Designing a nanobody against ThiamineS protein

The target is the ThiamineS protein from Leptonema illini.

Target sequence: MALSIRAYGPLRQHMPQRFAFESDGIENGRMLLASLSELYPTAASLLKSCRVAAGDVILDPESALGEGEVSLLPPSSGG

Starting nanobody, numbered sequentially along the chain: QVQLQESGGGLEQPGGSLRLSCATSGVSLSDNAVGWYRQAPGKQRELVATFRRGGSTYYADFVEGRFTISRDNAKNTVYLQMNGLRPEDTAVYYCHALEQDTATLTVYQYWGQGTQVTVSS

Structure prediction before any mutation:
Amino acid sequence: MALSIRAYGPLRQHMPQRFAFESDGIENGRMLLASLSELYPTAASLLKSCRVAAGDVILDPESALGEGEVSLLPPSSGG
Amino acid sequence: QVQLQESGGGLEQPGGSLRLSCATSGVSLSDNAVGWYRQAPGKQRELVATFRRGGSTYYADFVEGRFTISRDNAKNTVYLQMNGLRPEDTAVYYCHALEQDTATLTVYQYWGQGTQVTVSS
């Protein structure tokens, strides 16, 4: 089962803007962000502050990811 | 074919030590992220320690300096030295690897079968 990852904002300086991630064994957004930090160490600090969204819904870190596109939302400078 | 096989789990008393091993094949330790997750009964898996792609190490906050990850690239083996064990460390420990296809950019992940660590008074 694969996710389509979409990286926003400053994350695009550290990882591809879009790519597939084989999601078997990744249960939630917390694990997804942890895995991405392992692959993209220069983004690790930024990923610690990211939220994961499916469509219009920002997911709780423990919520199941499902299938399809997920968005990685780094914090805004004002927030 | 990527294969990860853990060993070294067992029963320990609080304060004790264990050393876990993950024998790898089909994945380059120097080119990929390889490390350890754990899963306690009724909980979701969580990252314990890893060698990130590029070689830097990461430890989860709950490790609190008690565990050390190391590797022997010639033997294709990753280790987790676990000291100061606590009952809360009771879990199945999984070796985990991440590999990214350079042509398609697809990320693949691989899991071992797990090794049980039990810490009880």

All structures and effects on binding described here come from computation, not measurement.

Problem: Binder T50, in CDR2, packs against target E38 and hydrogen-bonds to it. Does T50→D show enhanced predicted affinity over the incumbent, the best design so far?

Solution: No, diminished. D50 still touches E38, but the hydrogen bond is gone and the two acids probably repel. A new contact between binder R52 and target S37 does not compensate.

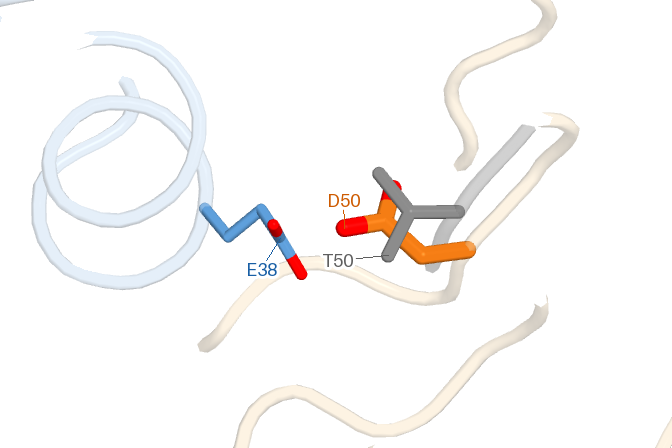
T50→D beside target E38, with the old side chain gray, the new one orange and the target blue. These views use one predicted model apiece and draw its polar contacts as dashes; the text follows the consensus of the predictions, so the two can differ.

Problem: Binder T106, in CDR3, rests on target A20. How should T106→D rank against the incumbent in predicted binding?

Solution: Far below. The mutant cannot be placed reliably on the target. Aspartate may suit this nonpolar contact poorly, or disturb the extended backbone that threonine favors.

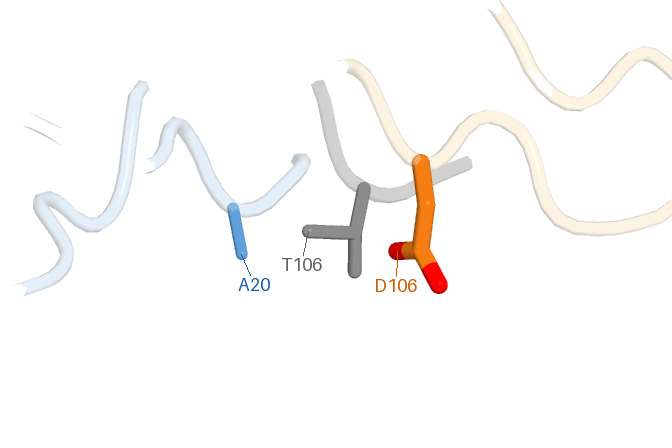
T106→D near target A20, with the mutant laid onto the earlier pose.

Problem: Binder L98, in CDR3, packs against target S35, E38 and L39. How does L98→K compare with the incumbent in expected affinity?

Solution: It falls short. The binder adopts a different pose, with K98 touching L39 and Y40 and hydrogen-bonding to the L39 backbone. The original site probably resists burying a charge.

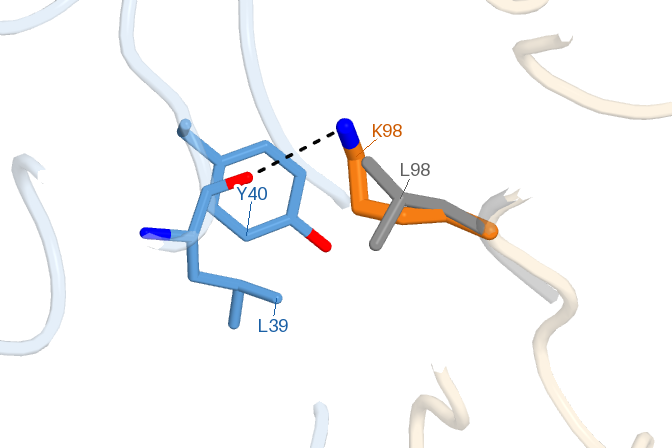
L98→K with target L39 and Y40, the old binder laid onto the new pose.

Problem: Binder L98 thus still lies against target S35, E38 and L39. Does L98→M enhance predicted affinity?

Solution: Yes, and this mutant becomes the incumbent. M98 keeps those contacts and also reaches target F21, although binder Q109 loses its hydrogen bond to the target's D24 backbone. A flexible, nonpolar chain seems to fill the space better.

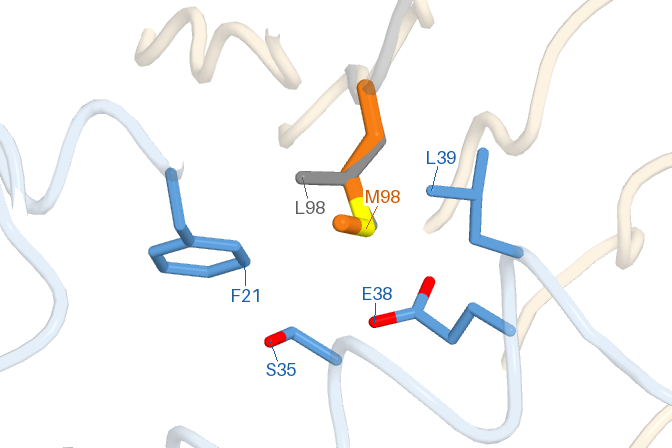
L98→M among target F21, S35, E38 and L39.

Problem: Binder R53, in CDR2, makes a backbone-to-backbone hydrogen bond with target E38, touches L39 and hydrogen-bonds to its backbone. Where should R53→F rank in modelled binding?

Solution: Far below the incumbent. F53 retains the E38 bond and L39 packing but loses the bond to L39. A rigid, nonpolar ring may fit badly beside these backbone groups.

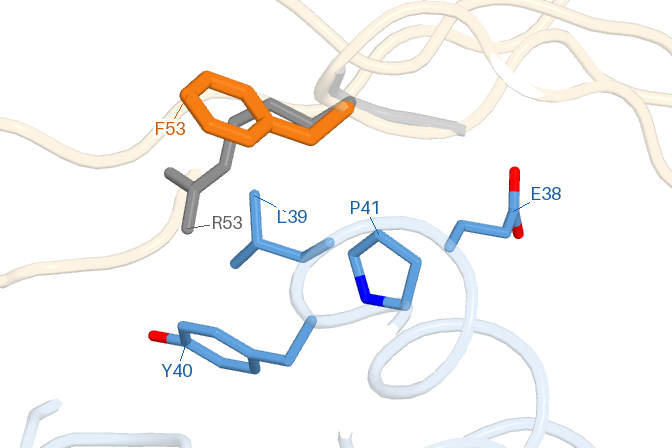
R53→F beside target E38, L39, Y40 and P41.

Problem: With binder R53 still bonded to the backbone of target E38 and L39, how does R53→S compare in predicted affinity?

Solution: It falls short of the incumbent. S53 keeps the same contacts as phenylalanine and likewise lacks the bond to L39. Serine is probably too short to cover the surface arginine does.

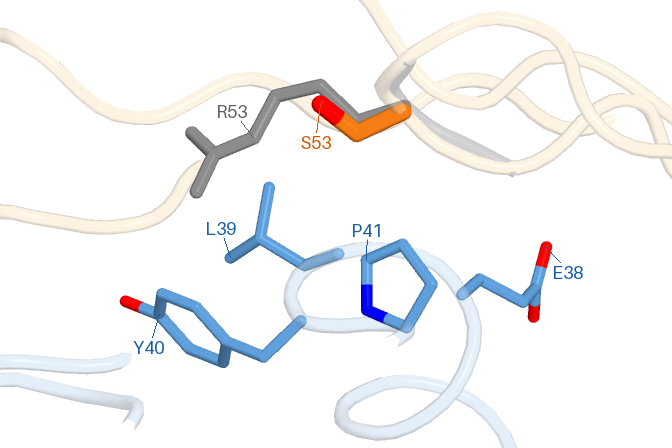
R53→S near target E38, L39, Y40 and P41.

Problem: Binder Y108, in CDR3, lies against target E22. Is Y108→K expected to enhance affinity?

Solution: No, to diminish it. K108 touches E22 without forming a salt bridge. Binder Q100 and L105 gain contacts, while binder R45 loses target M31. These mixed changes give no clear explanation, though the ring may offer a better packing surface.

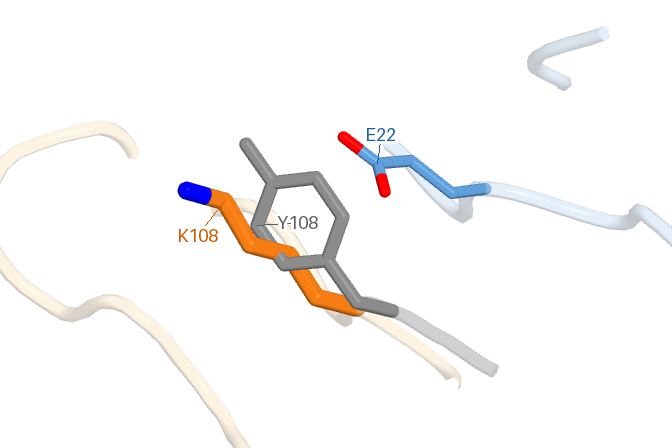
Y108→K next to target E22.

Problem: Binder Q109, in CDR3, now packs against target F21 and I26. How should Q109→N rank in predicted binding?

Solution: Above the incumbent, which it replaces, carrying M98 along. N109 gives up F21 but keeps I26 and hydrogen-bonds to the target's E22 backbone. The shorter side chain apparently positions its amide better.

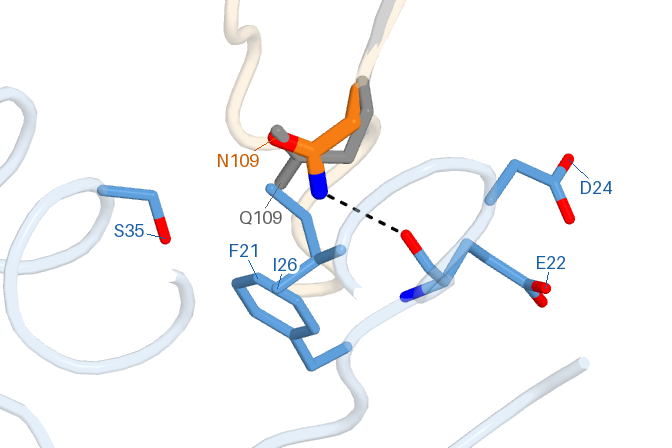
Q109→N with target F21, E22, D24, I26 and S35.

Problem: Binder L105, in CDR3, touches target P16. How does L105→M compare in computed affinity?

Solution: It matches the incumbent closely and is not retained. M105 only grazes target P16, F19 and A20, suggesting that snug packing matters little here.

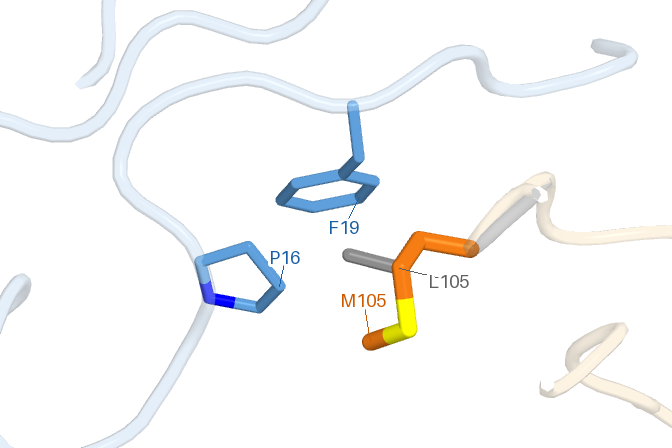
L105→M near target P16 and F19.

Problem: Binder A33, in CDR1, sits against target E38. Does A33→G show enhanced predicted affinity?

Solution: No, diminished. G33 hardly reaches E38, and binder L47 loses its contact with that glutamate too. Removing the methyl group likely leaves a gap and loosens the backbone.

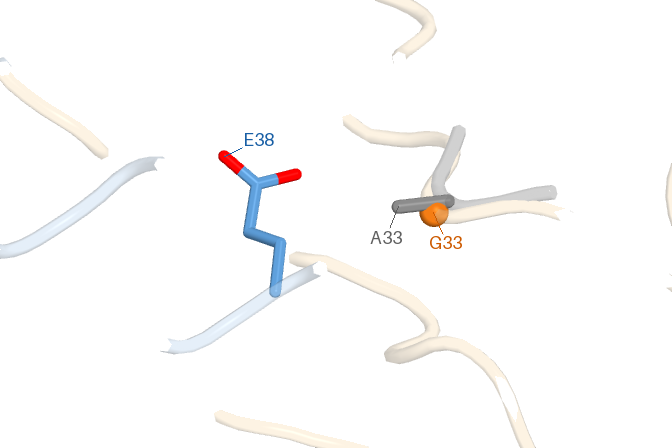
A33→G beside target E38.

Problem: Binder N32, in CDR1, has no consistent contact with the target. Where should N32→S rank in modelled binding?

Solution: Level with the incumbent, which stays. S32 makes no lasting contact either, which probably explains the tolerance.

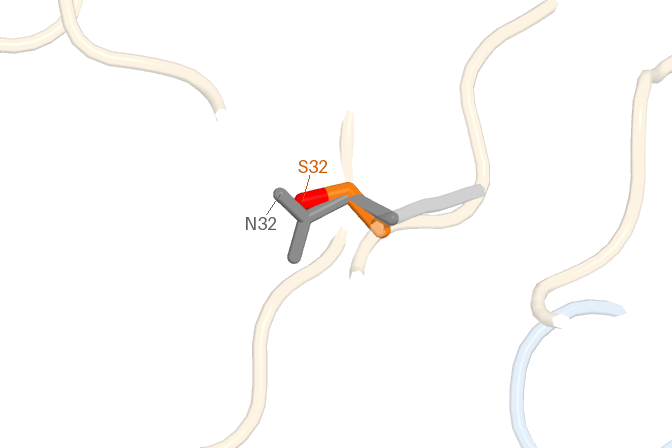
N32→S, with no target residue near enough to draw.

Problem: Binder A33 holds its methyl group against target E38. How does A33→Y compare in expected affinity?

Solution: It falls far short of the incumbent, and no dependable binding pose emerges. Tyrosine probably crowds the target helix. Together with the glycine result, this suggests a space sized for a methyl group.

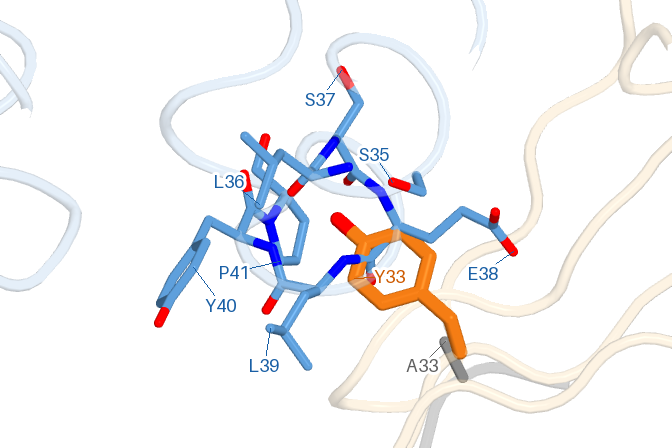
A33→Y laid onto the earlier pose, beside target S35 through P41.

Problem: Binder R53 lies on target L39 and bonds to the backbone there and at E38. Does R53→W enhance predicted affinity?

Solution: No, it is greatly diminished. The pose changes, and W53 lies on target H14, M15 and P16, hydrogen-bonding to the H14 backbone. As with phenylalanine, the original site appears unsuited to a bulky ring.

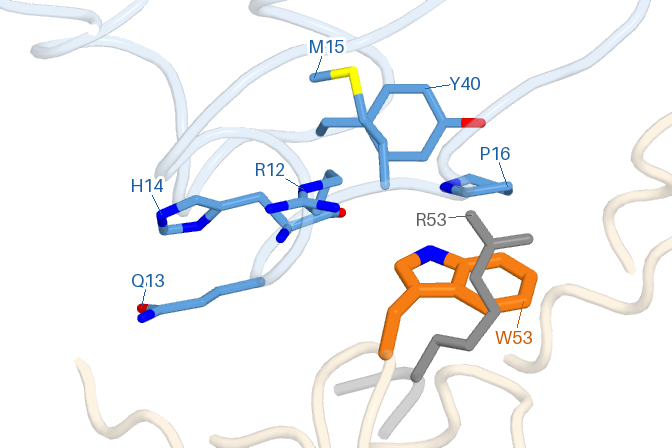
R53→W near target R12 through P16 and Y40, the old binder laid onto the new pose.

Problem: Binder R53 keeps its hold on target E38 and L39. How should R53→Q rank in predicted binding?

Solution: Level with the incumbent, so arginine stays. Q53 keeps the E38 backbone bond and L39 packing, loses the bond to L39 and adds contact with target P41. Neither that lost bond nor the charge seems essential if the side chain is long, flexible and polar.

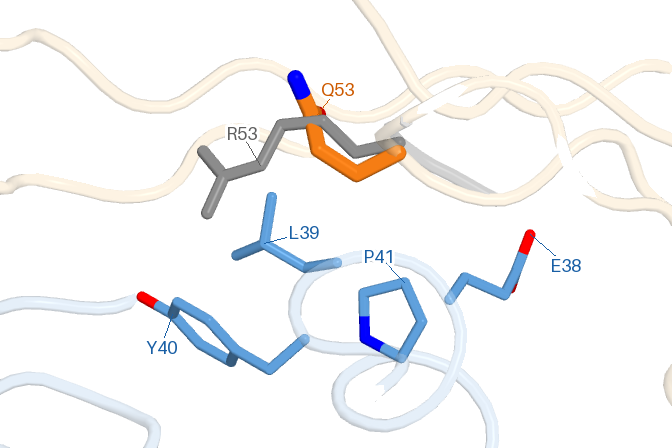
R53→Q alongside target E38, L39, Y40 and P41.

Problem: Binder V107, in CDR3, packs against target F19, F21 and L39, while its backbone hydrogen-bonds with that of A20 and E22. How does V107→P compare in computed affinity?

Solution: It falls far short of the incumbent, and its placement on the target is uncertain. Proline lacks a backbone NH and restricts the chain, so it likely breaks this strand pairing.

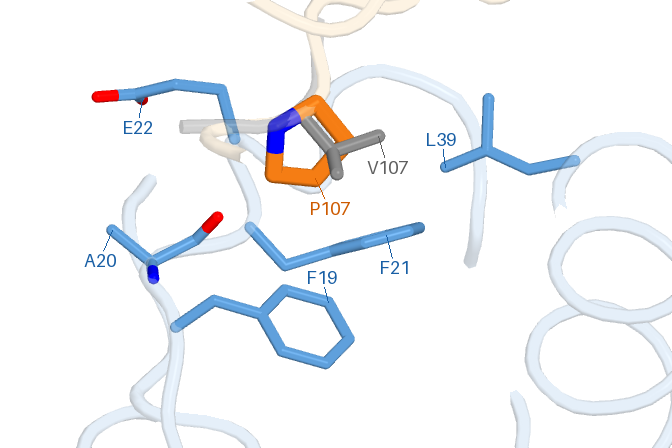
V107→P laid onto the earlier pose, with target F19, A20, F21, E22 and L39.

Problem: Binder T50 both touches target E38 and hydrogen-bonds to it. Is T50→P expected to enhance affinity?

Solution: No, it is comparable, and threonine stays. P50 packs on E38 without the hydrogen bond. Binder H96 now bonds to E38 and binder Y37 packs against it, while binder L47 loses touch with it. Neighbors may compensate when position 50 stays compact and neutral.

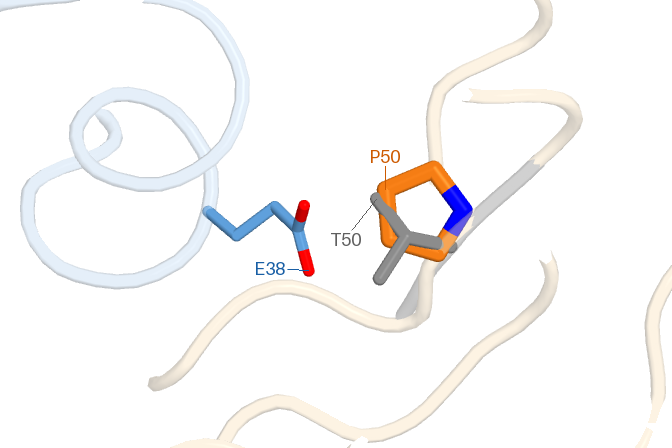
T50→P against target E38.

Problem: Binder N109 touches target I26 and bonds to the E22 backbone. Where should N109→K rank in modelled binding?

Solution: Far below the incumbent. K109 packs against target F21, E22 and I26 and hydrogen-bonds with E22 and S35, while binder W111 loses I26. The added contacts do not explain the drop, but a long, charged chain may be costly to bury here.

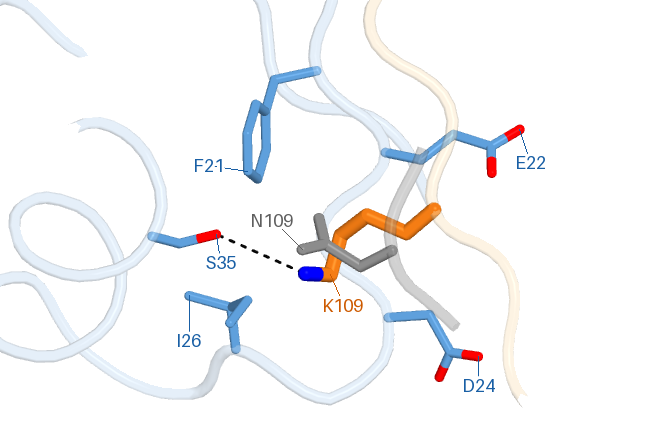
N109→K among target F21, E22, D24, I26 and S35.

Problem: Binder R52, in CDR2, lies against target E38 and P41. How does R52→L compare in predicted affinity?

Solution: It falls short of the incumbent. L52 touches both residues, but binder L47 loses target A34. The cause is unclear, though arginine's charge may help near the acidic E38.

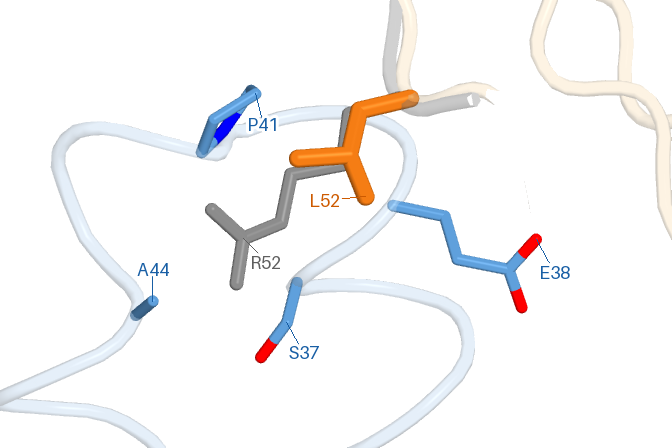
R52→L near target S37, E38, P41 and A44.

Problem: Binder T50 remains packed against target E38 and bonded to it. Does T50→K show enhanced predicted affinity?

Solution: No, greatly diminished. K50 forms a salt bridge with E38, but binder Q44 loses its bond to the target's E62 backbone, and binder L47 loses target A34. Lysine's length probably shifts the framework away, at a cost the charge pairing cannot repay.

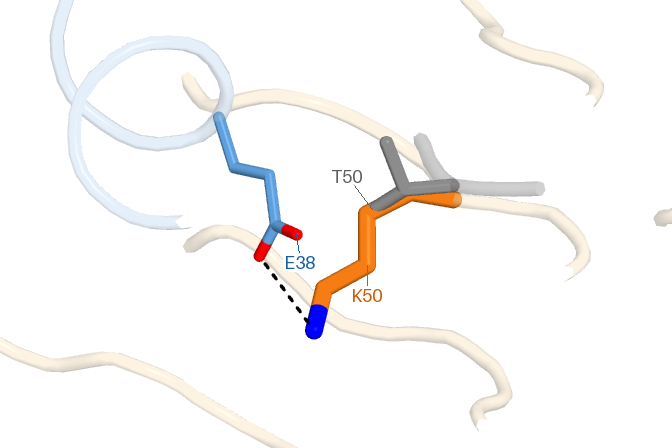
T50→K beside target E38.

The best design overall carries the replacements L98→M and Q109→N. It is predicted to bind far better than the starting nanobody, and its interface is modelled with confidence.

Final sequence: QVQLQESGGGLEQPGGSLRLSCATSGVSLSDNAVGWYRQAPGKQRELVATFRRGGSTYYADFVEGRFTISRDNAKNTVYLQMNGLRPEDTAVYYCHAMEQDTATLTVYNYWGQGTQVTVSS

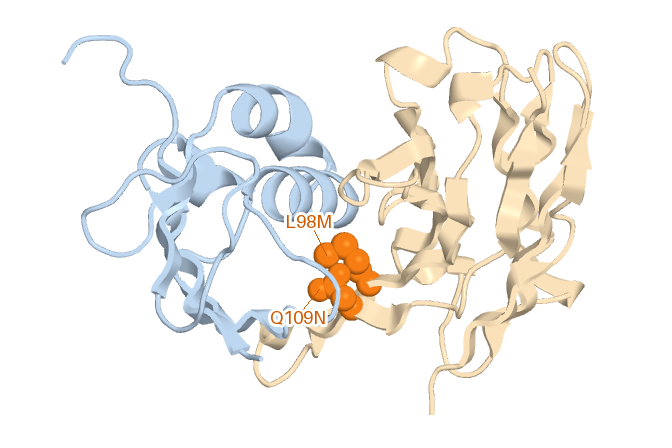
The final complex, with the target pale blue, the binder pale orange and the replaced side chains as orange spheres.

The predictions favor a binder that closely surrounds target E38. That means alanine at binder position 33, a compact neutral residue such as threonine or proline at 50, arginine over leucine at 52, and a long polar chain such as arginine or glutamine at 53. Binder Y37 and L47 also meet E38, while R45 and W111 cover target M31, although none of these framework residues was varied.

In CDR3, they favor strand pairing with target A20 and E22, with binder V107 flanked by T106 and Y108. Flexible, nonpolar M98 reaches target F21 and L39, and the short amide of N109 bonds to the E22 backbone. Binder positions 32 and 105 tolerate the conservative replacements tried.

The predictions argue against glycine or tyrosine at binder position 33, either charge at 50, serine or aromatic rings at 53, aspartate at 106, proline at 107, and lysine at 98, 108 or 109. Near this target's glutamates, a close fit appears to count for more than an added positive charge.